# Mutations at the interface of a nanobody with GrlR

The nanobody covered a patch of β-strands and adjoining loops on the negative regulator GrlR, a surface where valines and leucines lay among polar and charged side chains.

Target sequence: MHEVKMRDGIYFVKFKSTIQDFGEGTVVVKDGVVNGGDYGFTYRGRVENNLLKLNAKQHDRNVVSVFGDISDYELILEVKPTDTGYDLVGNTEAIPGVVIQVKAKFIGDQLA

Starting nanobody: QVQLQESGGGSVQAGGSLTLSCAASGYTDSIIEMGWFRQAPGKENEGVAAIIISRGSLTYADSVKGRFTISRDNAKDTVYLRMNSLKPEDTAIYYCASVDLPDFDSDMKIYWGQGTQVTVSS

Here is the predicted structure of the unmutated complex.
Amino acid sequence: MHEVKMRDGIYFVKFKSTIQDFGEGTVVVKDGVVNGGDYGFTYRGRVENNLLKLNAKQHDRNVVSVFGDISDYELILEVKPTDTGYDLVGNTEAIPGVVIQVKAKFIGDQLA
Amino acid sequence: QVQLQESGGGSVQAGGSLTLSCAASGYTDSIIEMGWFRQAPGKENEGVAAIIISRGSLTYADSVKGRFTISRDNAKDTVYLRMNSLKPEDTAIYYCASVDLPDFDSDMKIYWGQGTQVTVSS
């Protein structure tokens, strides 16, 4: 059994779902912990057993989520390494039947 | 290309049960999720239940938890939605959907069935 560990660092992330096209943001990964955000949401999560459990919480009430008027939800994403970072695919219990695809590009080391 | 064929819709009295089925055919090897959406009159389309194929995980809308059960026959590429304790609020057109993703970096493709009417009278 191989466990995927995300490399520590700063990532540019692009989101796509079956119901809405793109969103973009920045996250920092440290020891399997993911923190970051975008224009409207704060992202916090942890990678365990090749899965990223990522919470998204609205910080700007004027920004509607990909999933409509949901202000706090959890994504469960399977993680696969790529040449430039990671691709992730998963779901949220907040909206059954929606698939989320994330492309995470490593963009640099974080300050130690 | 994936084709989806729904069946099992109809009319029942409140408290009754129905089972919907959805058979997938065509190029089914890259299907990563199958599930059900519904659209009630005057309402937006909403997800009802889904099976994540790779993990066998099930998801349900809060409004149907404990009443609806999704299951899959892996040998036949068929999913089922058993609907118990039906309420008039469950009246809708139910659509089967599948998501095809050959590789994590591929474009997602979603396929829809034609829909099947479920009507629950009080």
């Amino acid at each position: 059994m191989h466990e995927v560990k995300m490399r520590d660092g700063i990532y540019f992330v692009k989101f796509k779902s079956t119901i809405q096209d793109f969103g973009e943001g920045t996250v920092v990964v440290k020891d399997g912990v993911v923190n970051g955000g975008d224009y409207g949401f704060t992202y916090r999560g942890r990678v365990e057993n090749n899965l990223l459990k990522l919470n998204a919480k609205q910080h700007d009430r004027n920004v509607v989520s990909v999933f409509g008027d949901i202000s706090d939800y959890e994504l469960i994403l399977e993680v696969k390494p790529t040449d430039t970072g990671y691709d992730l695919v998963g779901n949220t219990e907040a909206i059954p039947g929606v698939v989320i695809q994330v492309k995470a590009k490593f963009i640099g080391d974080q300050l130690a | 290309q994936v084709q989806l064929q729904e069946s099992g819709g109809g009319s029942v009295q409140a408290g009754g049960s129905l089972t919907l089925s959805c058979a997938a055919s065509g190029y089914t090897d890259s299907i990563i999720e199958m599930g059900w959406f519904r659209q009630a009159p005057g309402k937006e389309n909403e997800g009802v239940a889904a099976i994540i194929i790779s993990r066998g995980s099930l998801t349900y809308a809060d409004s149907v938890k404990g009443r609806f059960t999704i299951s899959r026959d892996n040998a036949k590429d068929t999913v089922y939605l058993r609907m118990n304790s039906l309420k008039p609020e469950d009246t809708a057109i139910y659509y089967c959907a599948s998501v095809d993703l050959p590789d994590f970096d591929s474009d997602m493709k979603i396929y829809w069935g034609q829909g099947t009417q479920v009507t629950v009278s009080s």

All structures and effects described here were predicted by computation, and none was tested in the laboratory. Residues are numbered sequentially along each chain, without an antibody scheme.

In the starting model, the binder's CDR1 met target N91, G97 and V99, while CDR2 reached target L51, N91, E93 and P96. CDR3 lay across the strands bearing target K16, V89 and Q101. Each step mutated the template, meaning the best design up to that point.

## Contacts around target V89, N91 and G97

The binder bearing S54->Y and L101->K was predicted to stick to the target far worse than the starting template. In CDR2, S54 had grazed target E78, and in CDR3, L101 had rested on target V89. The variant could not be placed reliably. A charge beside valine may have been costly, but the two mutations were not separated.

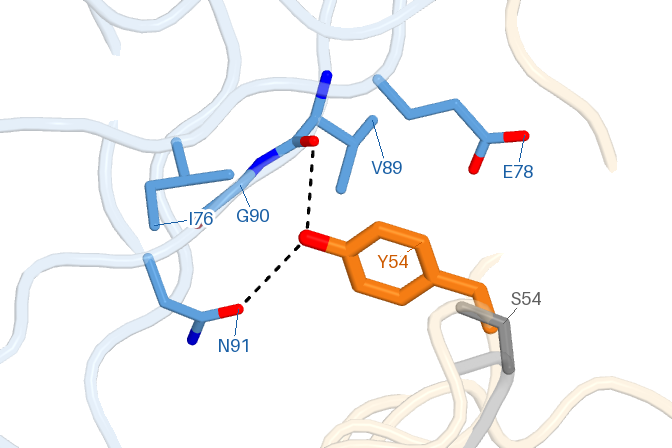
S54->Y near target E78, V89 and N91, with the old side chain gray, the new one orange and target residues blue. Only one of the repeated predictions is pictured each time, with dashes for its possible hydrogen bonds; the discussion ignores those that don't recur across predictions.

Grafting E33->G and L101->V onto the template loosened its predicted grip. E33 in CDR1 had hydrogen-bonded to target N91 and the G97 backbone. Glycine has no side chain to do so, and valine offers less reach toward target V89. No dependable pose emerged, and either loss could have mattered.

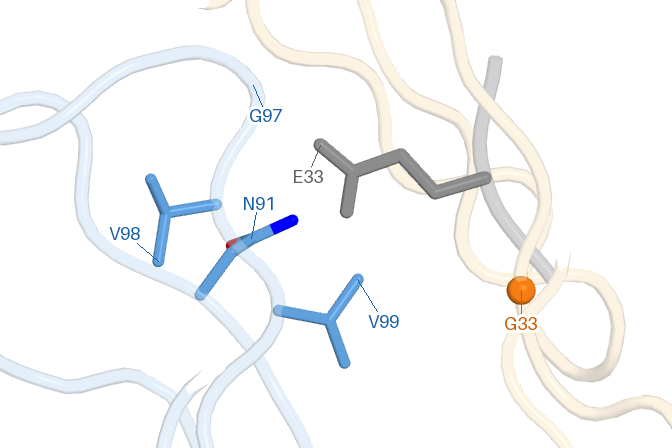
E33->G with target N91, G97 and V99.

The E33->F variant was predicted to engage the target less strongly than the template. Its placement was uncertain, but a phenyl ring cannot form glutamate's hydrogen bonds, which suggested that bulk near target V99 was no substitute for polar contact.

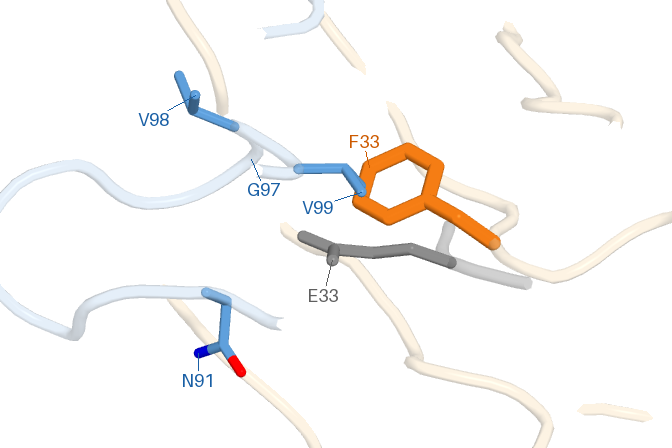
E33->F beside target N91, G97 and V99.

The binder bearing I52->M and T59->V was modelled to stick better than the template, and replaced it. In CDR2, I52 had touched target N91, whereas the flexible methionine also reached G90. V59 kept threonine's contacts with target E93 and P96, with a methyl in place of the hydroxyl. Improved packing was a plausible cause, though neither mutation was tried alone.

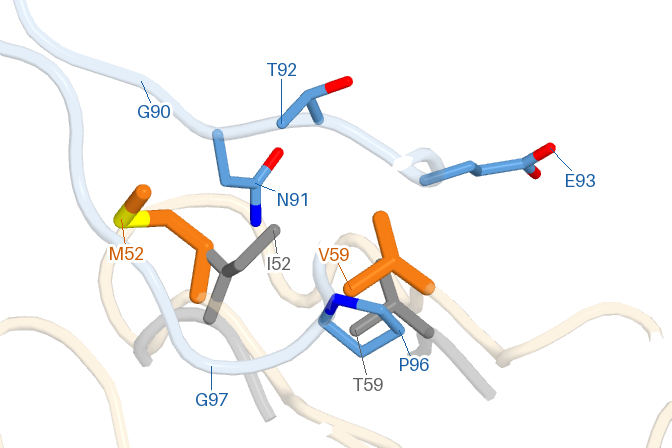
I52->M and T59->V with target G90, N91, E93 and P96.

## CDR3 and the neighbouring loops on the target sheet

Grafting A50->P and S106->F onto this template greatly loosened its computed grip. A50 in CDR2 had brushed target P96 and G97, and the backbone of S106 in CDR3 had hydrogen-bonded to target Q101. The variant had no reliable pose. Proline may have distorted the binder's backbone, or phenylalanine may have displaced CDR3.

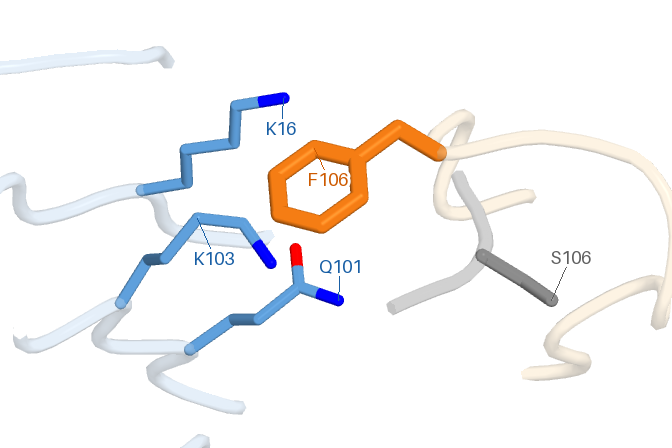
S106->F laid onto the template's pose, with target K16, Q101 and K103.

The D105->Y variant was predicted to engage the target about as strongly as the template, and was not kept. D105 in CDR3 had sat near the like charge of target D87. Tyrosine lay against target K80, P81, T82 and D87 and hydrogen-bonded to the P81 backbone. However, binder F104 lost its backbone bond to target Q101, perhaps cancelling the gain.

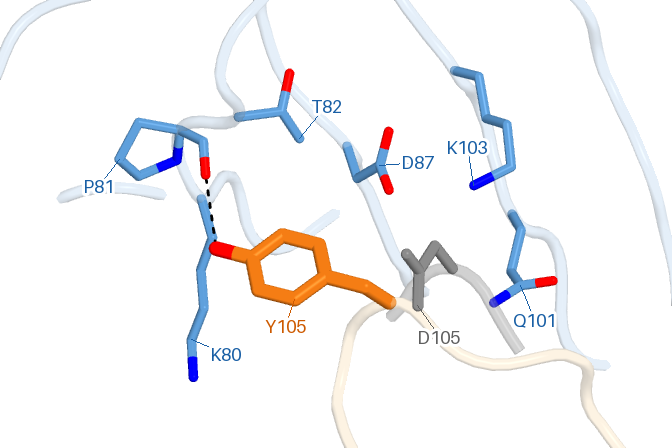
D105->Y with target K80, P81, T82 and D87.

The binder bearing E33->Y was expected to stick far worse than the template. Glutamate had bonded to target N91 and lain against G97 and V99, whereas the tyrosine variant found no convincing position. A hydroxyl apparently did not make a rigid ring acceptable here.

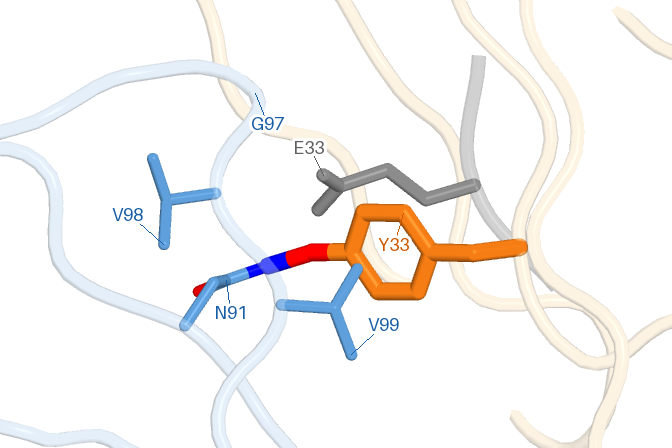
E33->Y near target N91, G97 and V99.

Grafting S57->R onto the template left its predicted grip about unchanged, so serine stayed. This CDR2 residue went from skimming target N91 to hydrogen-bonding with it and leaning on I76. Losses elsewhere, including binder I32 against target V99, may have offset those additions.

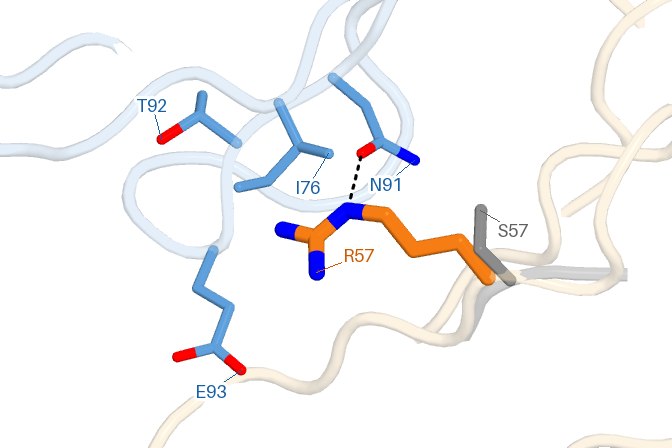
S57->R with target I76 and N91.

The S106->N variant engaged the target about as strongly as the template in the model, and was set aside. The backbone bond to target Q101 gave way to a glancing contact, while binder D105 gained a salt bridge to target K103. CDR3 seemed to have exchanged comparable interactions.

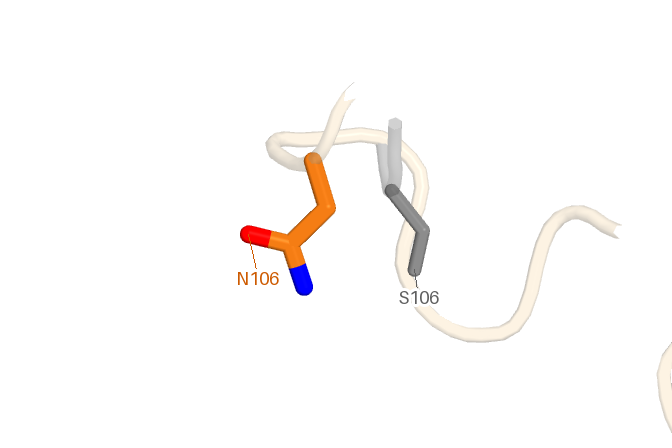
S106->N, with no target residue close enough to be drawn.

The binder bearing D107->H was predicted to stick worse than the template. The CDR3 aspartate had only just reached target K16, and histidine made no lasting contact. Attraction between opposite charges may have helped even without close packing.

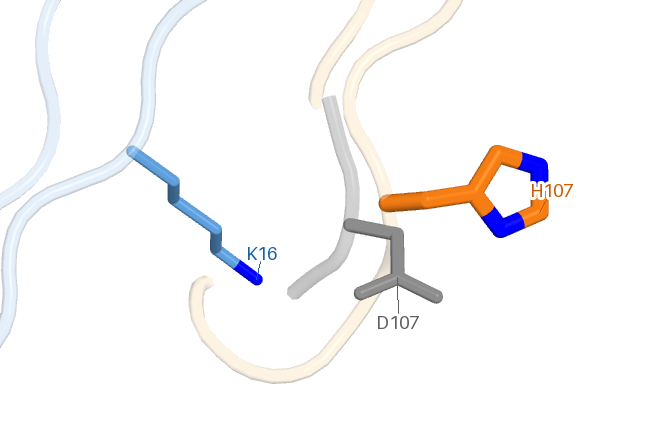
D107->H beside target K16.

Grafting S54->H onto the template made little difference to its computed grip, and the mutation was dropped. Histidine turned serine's faint contact with target E78 into a hydrogen bond, which may have been worth little in competition with water.

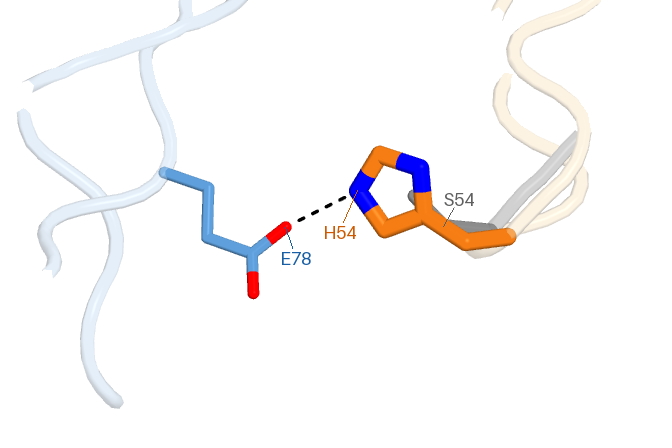
S54->H with target E78.

The M108->Y variant was predicted to engage the target far less strongly than the template. M108 in CDR3 had nestled among target K16, S17, T18, V99 and Q101. The variant gave no trustworthy pose, suggesting that a site suited to a flexible chain could not accommodate a broad ring.

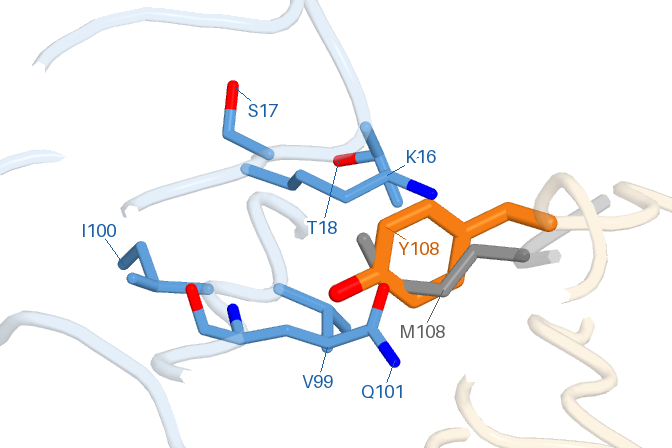
M108->Y among target K16, S17, T18, V99 and Q101.

## CDR1 against the target loop at G97

The binder bearing E33->R was modelled to stick worse than the template. Arginine kept the bond to target N91 and added bonds to the P96 and V98 backbones, but binder I32, L101 and F104 each lost a contact. The extra bonds did not explain the result, although arginine's length or charge may have carried a cost.

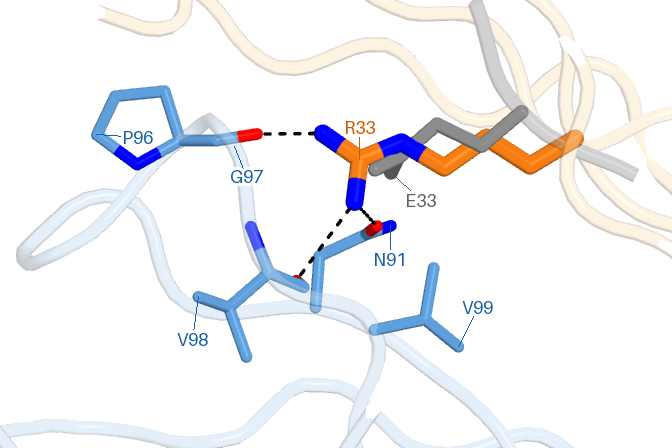
E33->R with target N91, P96, V98 and V99.

Grafting E33->Q onto the template improved its predicted grip, and the mutation was carried forward. Glutamine kept the bond to target N91 and made one to the G97 backbone, which glutamate no longer made in this template. Binder S54 also gained a bond to target E78. The amide preserves glutamate's size, carries no charge and can donate hydrogen bonds, which probably suited this loop. The I32, L101 and F104 losses seen with arginine recurred, so they were unlikely to be decisive.

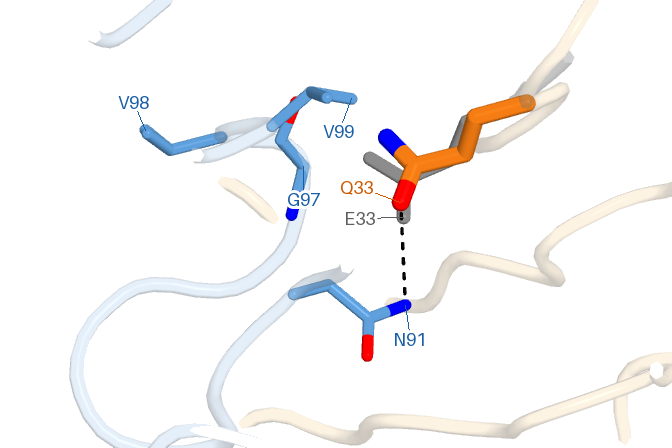
E33->Q with target N91, G97 and V99.

## CDR2 and CDR3 between target E78 and K103

The S54->K variant was predicted to engage the target less strongly than the new template. A salt bridge replaced serine's hydrogen bond to target E78, but binder M52 lost contact with target V89 and G90. Making room for lysine may have shifted CDR2.

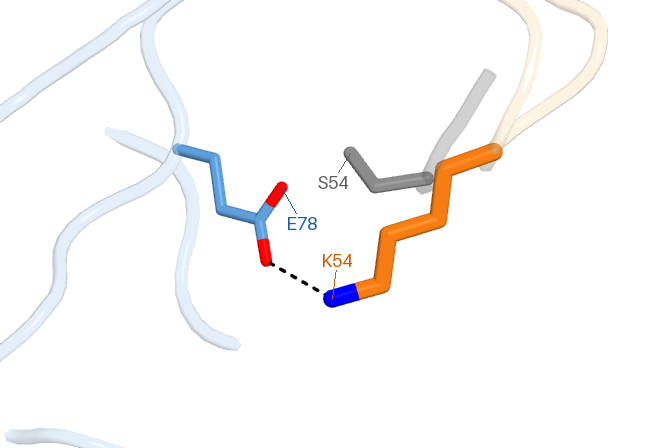
S54->K beside target E78.

The binder bearing S54->P and V59->H was expected to stick far worse than the template. Proline lost the bond to target E78. Histidine bonded to target N91 but gave up valine's contacts with T92, E93 and P96, and binder Q33 lost its own bond to N91. Either mutation could have been responsible.

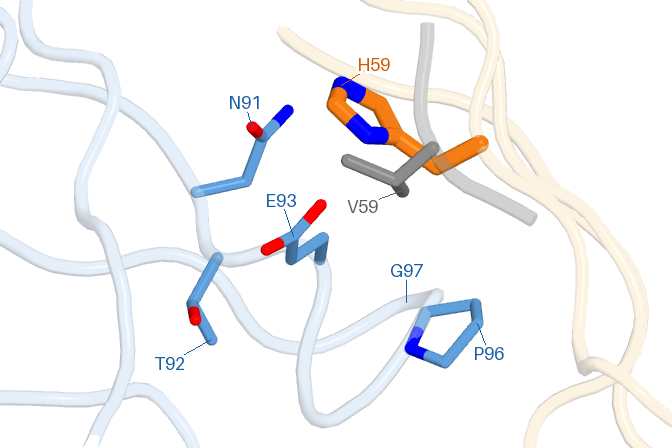
V59->H with target N91, T92, E93 and P96.

Grafting L101->I onto the template loosened its computed grip. Leucine had by now settled against target Q101, whereas isoleucine met target V89, and binder F104 lost its packing against target L88 and Q101. Branching nearer the backbone may have altered how CDR3 sat.

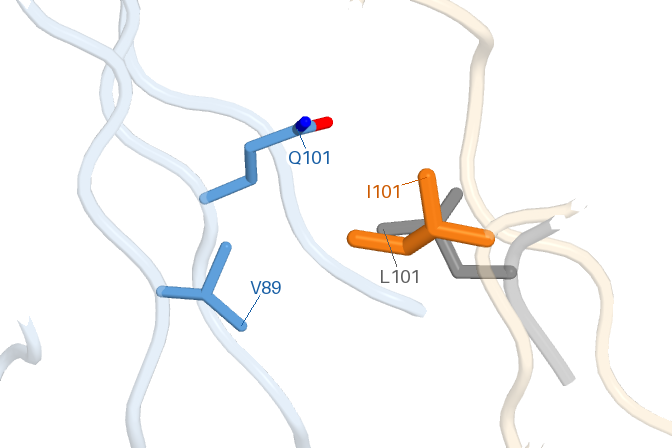
L101->I with target V89 and Q101.

The D105->Y variant of the current template was predicted to engage the target less strongly than its parent. Here aspartate had formed a salt bridge with target K103, and tyrosine merely grazed target D83. The same mutation had earlier removed a likely repulsion but now removed an attraction, which could account for the different outcomes.

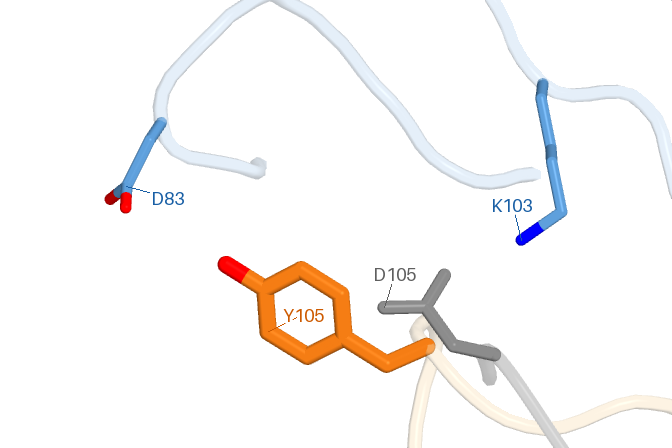
D105->Y with target D83 and K103.

The binder bearing R55->S was predicted to stick better than the template, and was kept. The CDR2 arginine had bonded to the backbone of target N49 and lain against L51 and E78. Serine retained only the E78 contact, but new hydrogen bonds joined binder S57 to target N91 and the backbone of binder Y60 to target E93. The smaller residue may have let CDR2 settle more favorably.

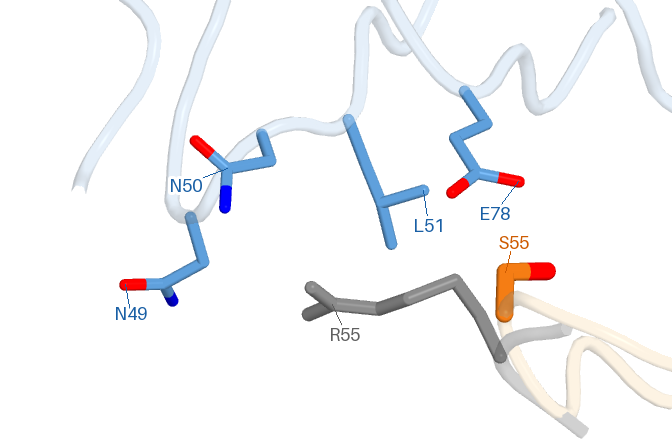
R55->S with target N49, L51 and E78.

## The complete interface

The best design combined E33->Q, I52->M, R55->S and T59->V. It was predicted to bind far better than the starting nanobody, and its interface was modelled with confidence.

Final nanobody: QVQLQESGGGSVQAGGSLTLSCAASGYTDSIIQMGWFRQAPGKENEGVAAIMISSGSLVYADSVKGRFTISRDNAKDTVYLRMNSLKPEDTAIYYCASVDLPDFDSDMKIYWGQGTQVTVSS

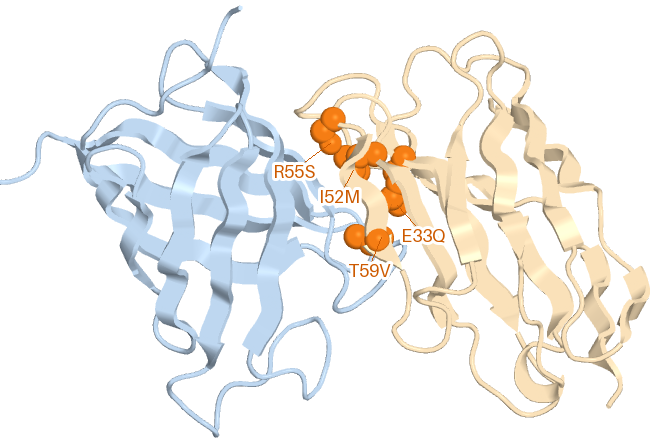
The final complex, with the target pale blue, the binder pale orange and side chains that differ from the start as orange spheres.

Around target N91, the predictions favored a medium-length neutral amide at binder position 33, able to bond to both N91 and the G97 backbone. They also favored the nonpolar binder pair M52 and V59, which together covered target V89 to E93 and P96. Small polar residues suited binder positions 54, 55 and 57, facing target E78 and N91, although H54 and R57 were tolerated in an earlier template.

In CDR3, the predictions favored keeping leucine at 101, flexible methionine at 108, and aspartates at 105 and 107, plausibly to complement target K103 and K16. Binder F104 spanned the strands at target D87 and Q101, but was never varied.

On the binder, they disfavored aromatic residues or arginine at 33, lysine at 54 and tyrosine at 108. Glycine at 33 and prolines in CDR2 also fared poorly, though only tried alongside other mutations. A new hydrogen bond or salt bridge was often not enough to improve predicted binding, particularly when neighbouring packing was lost.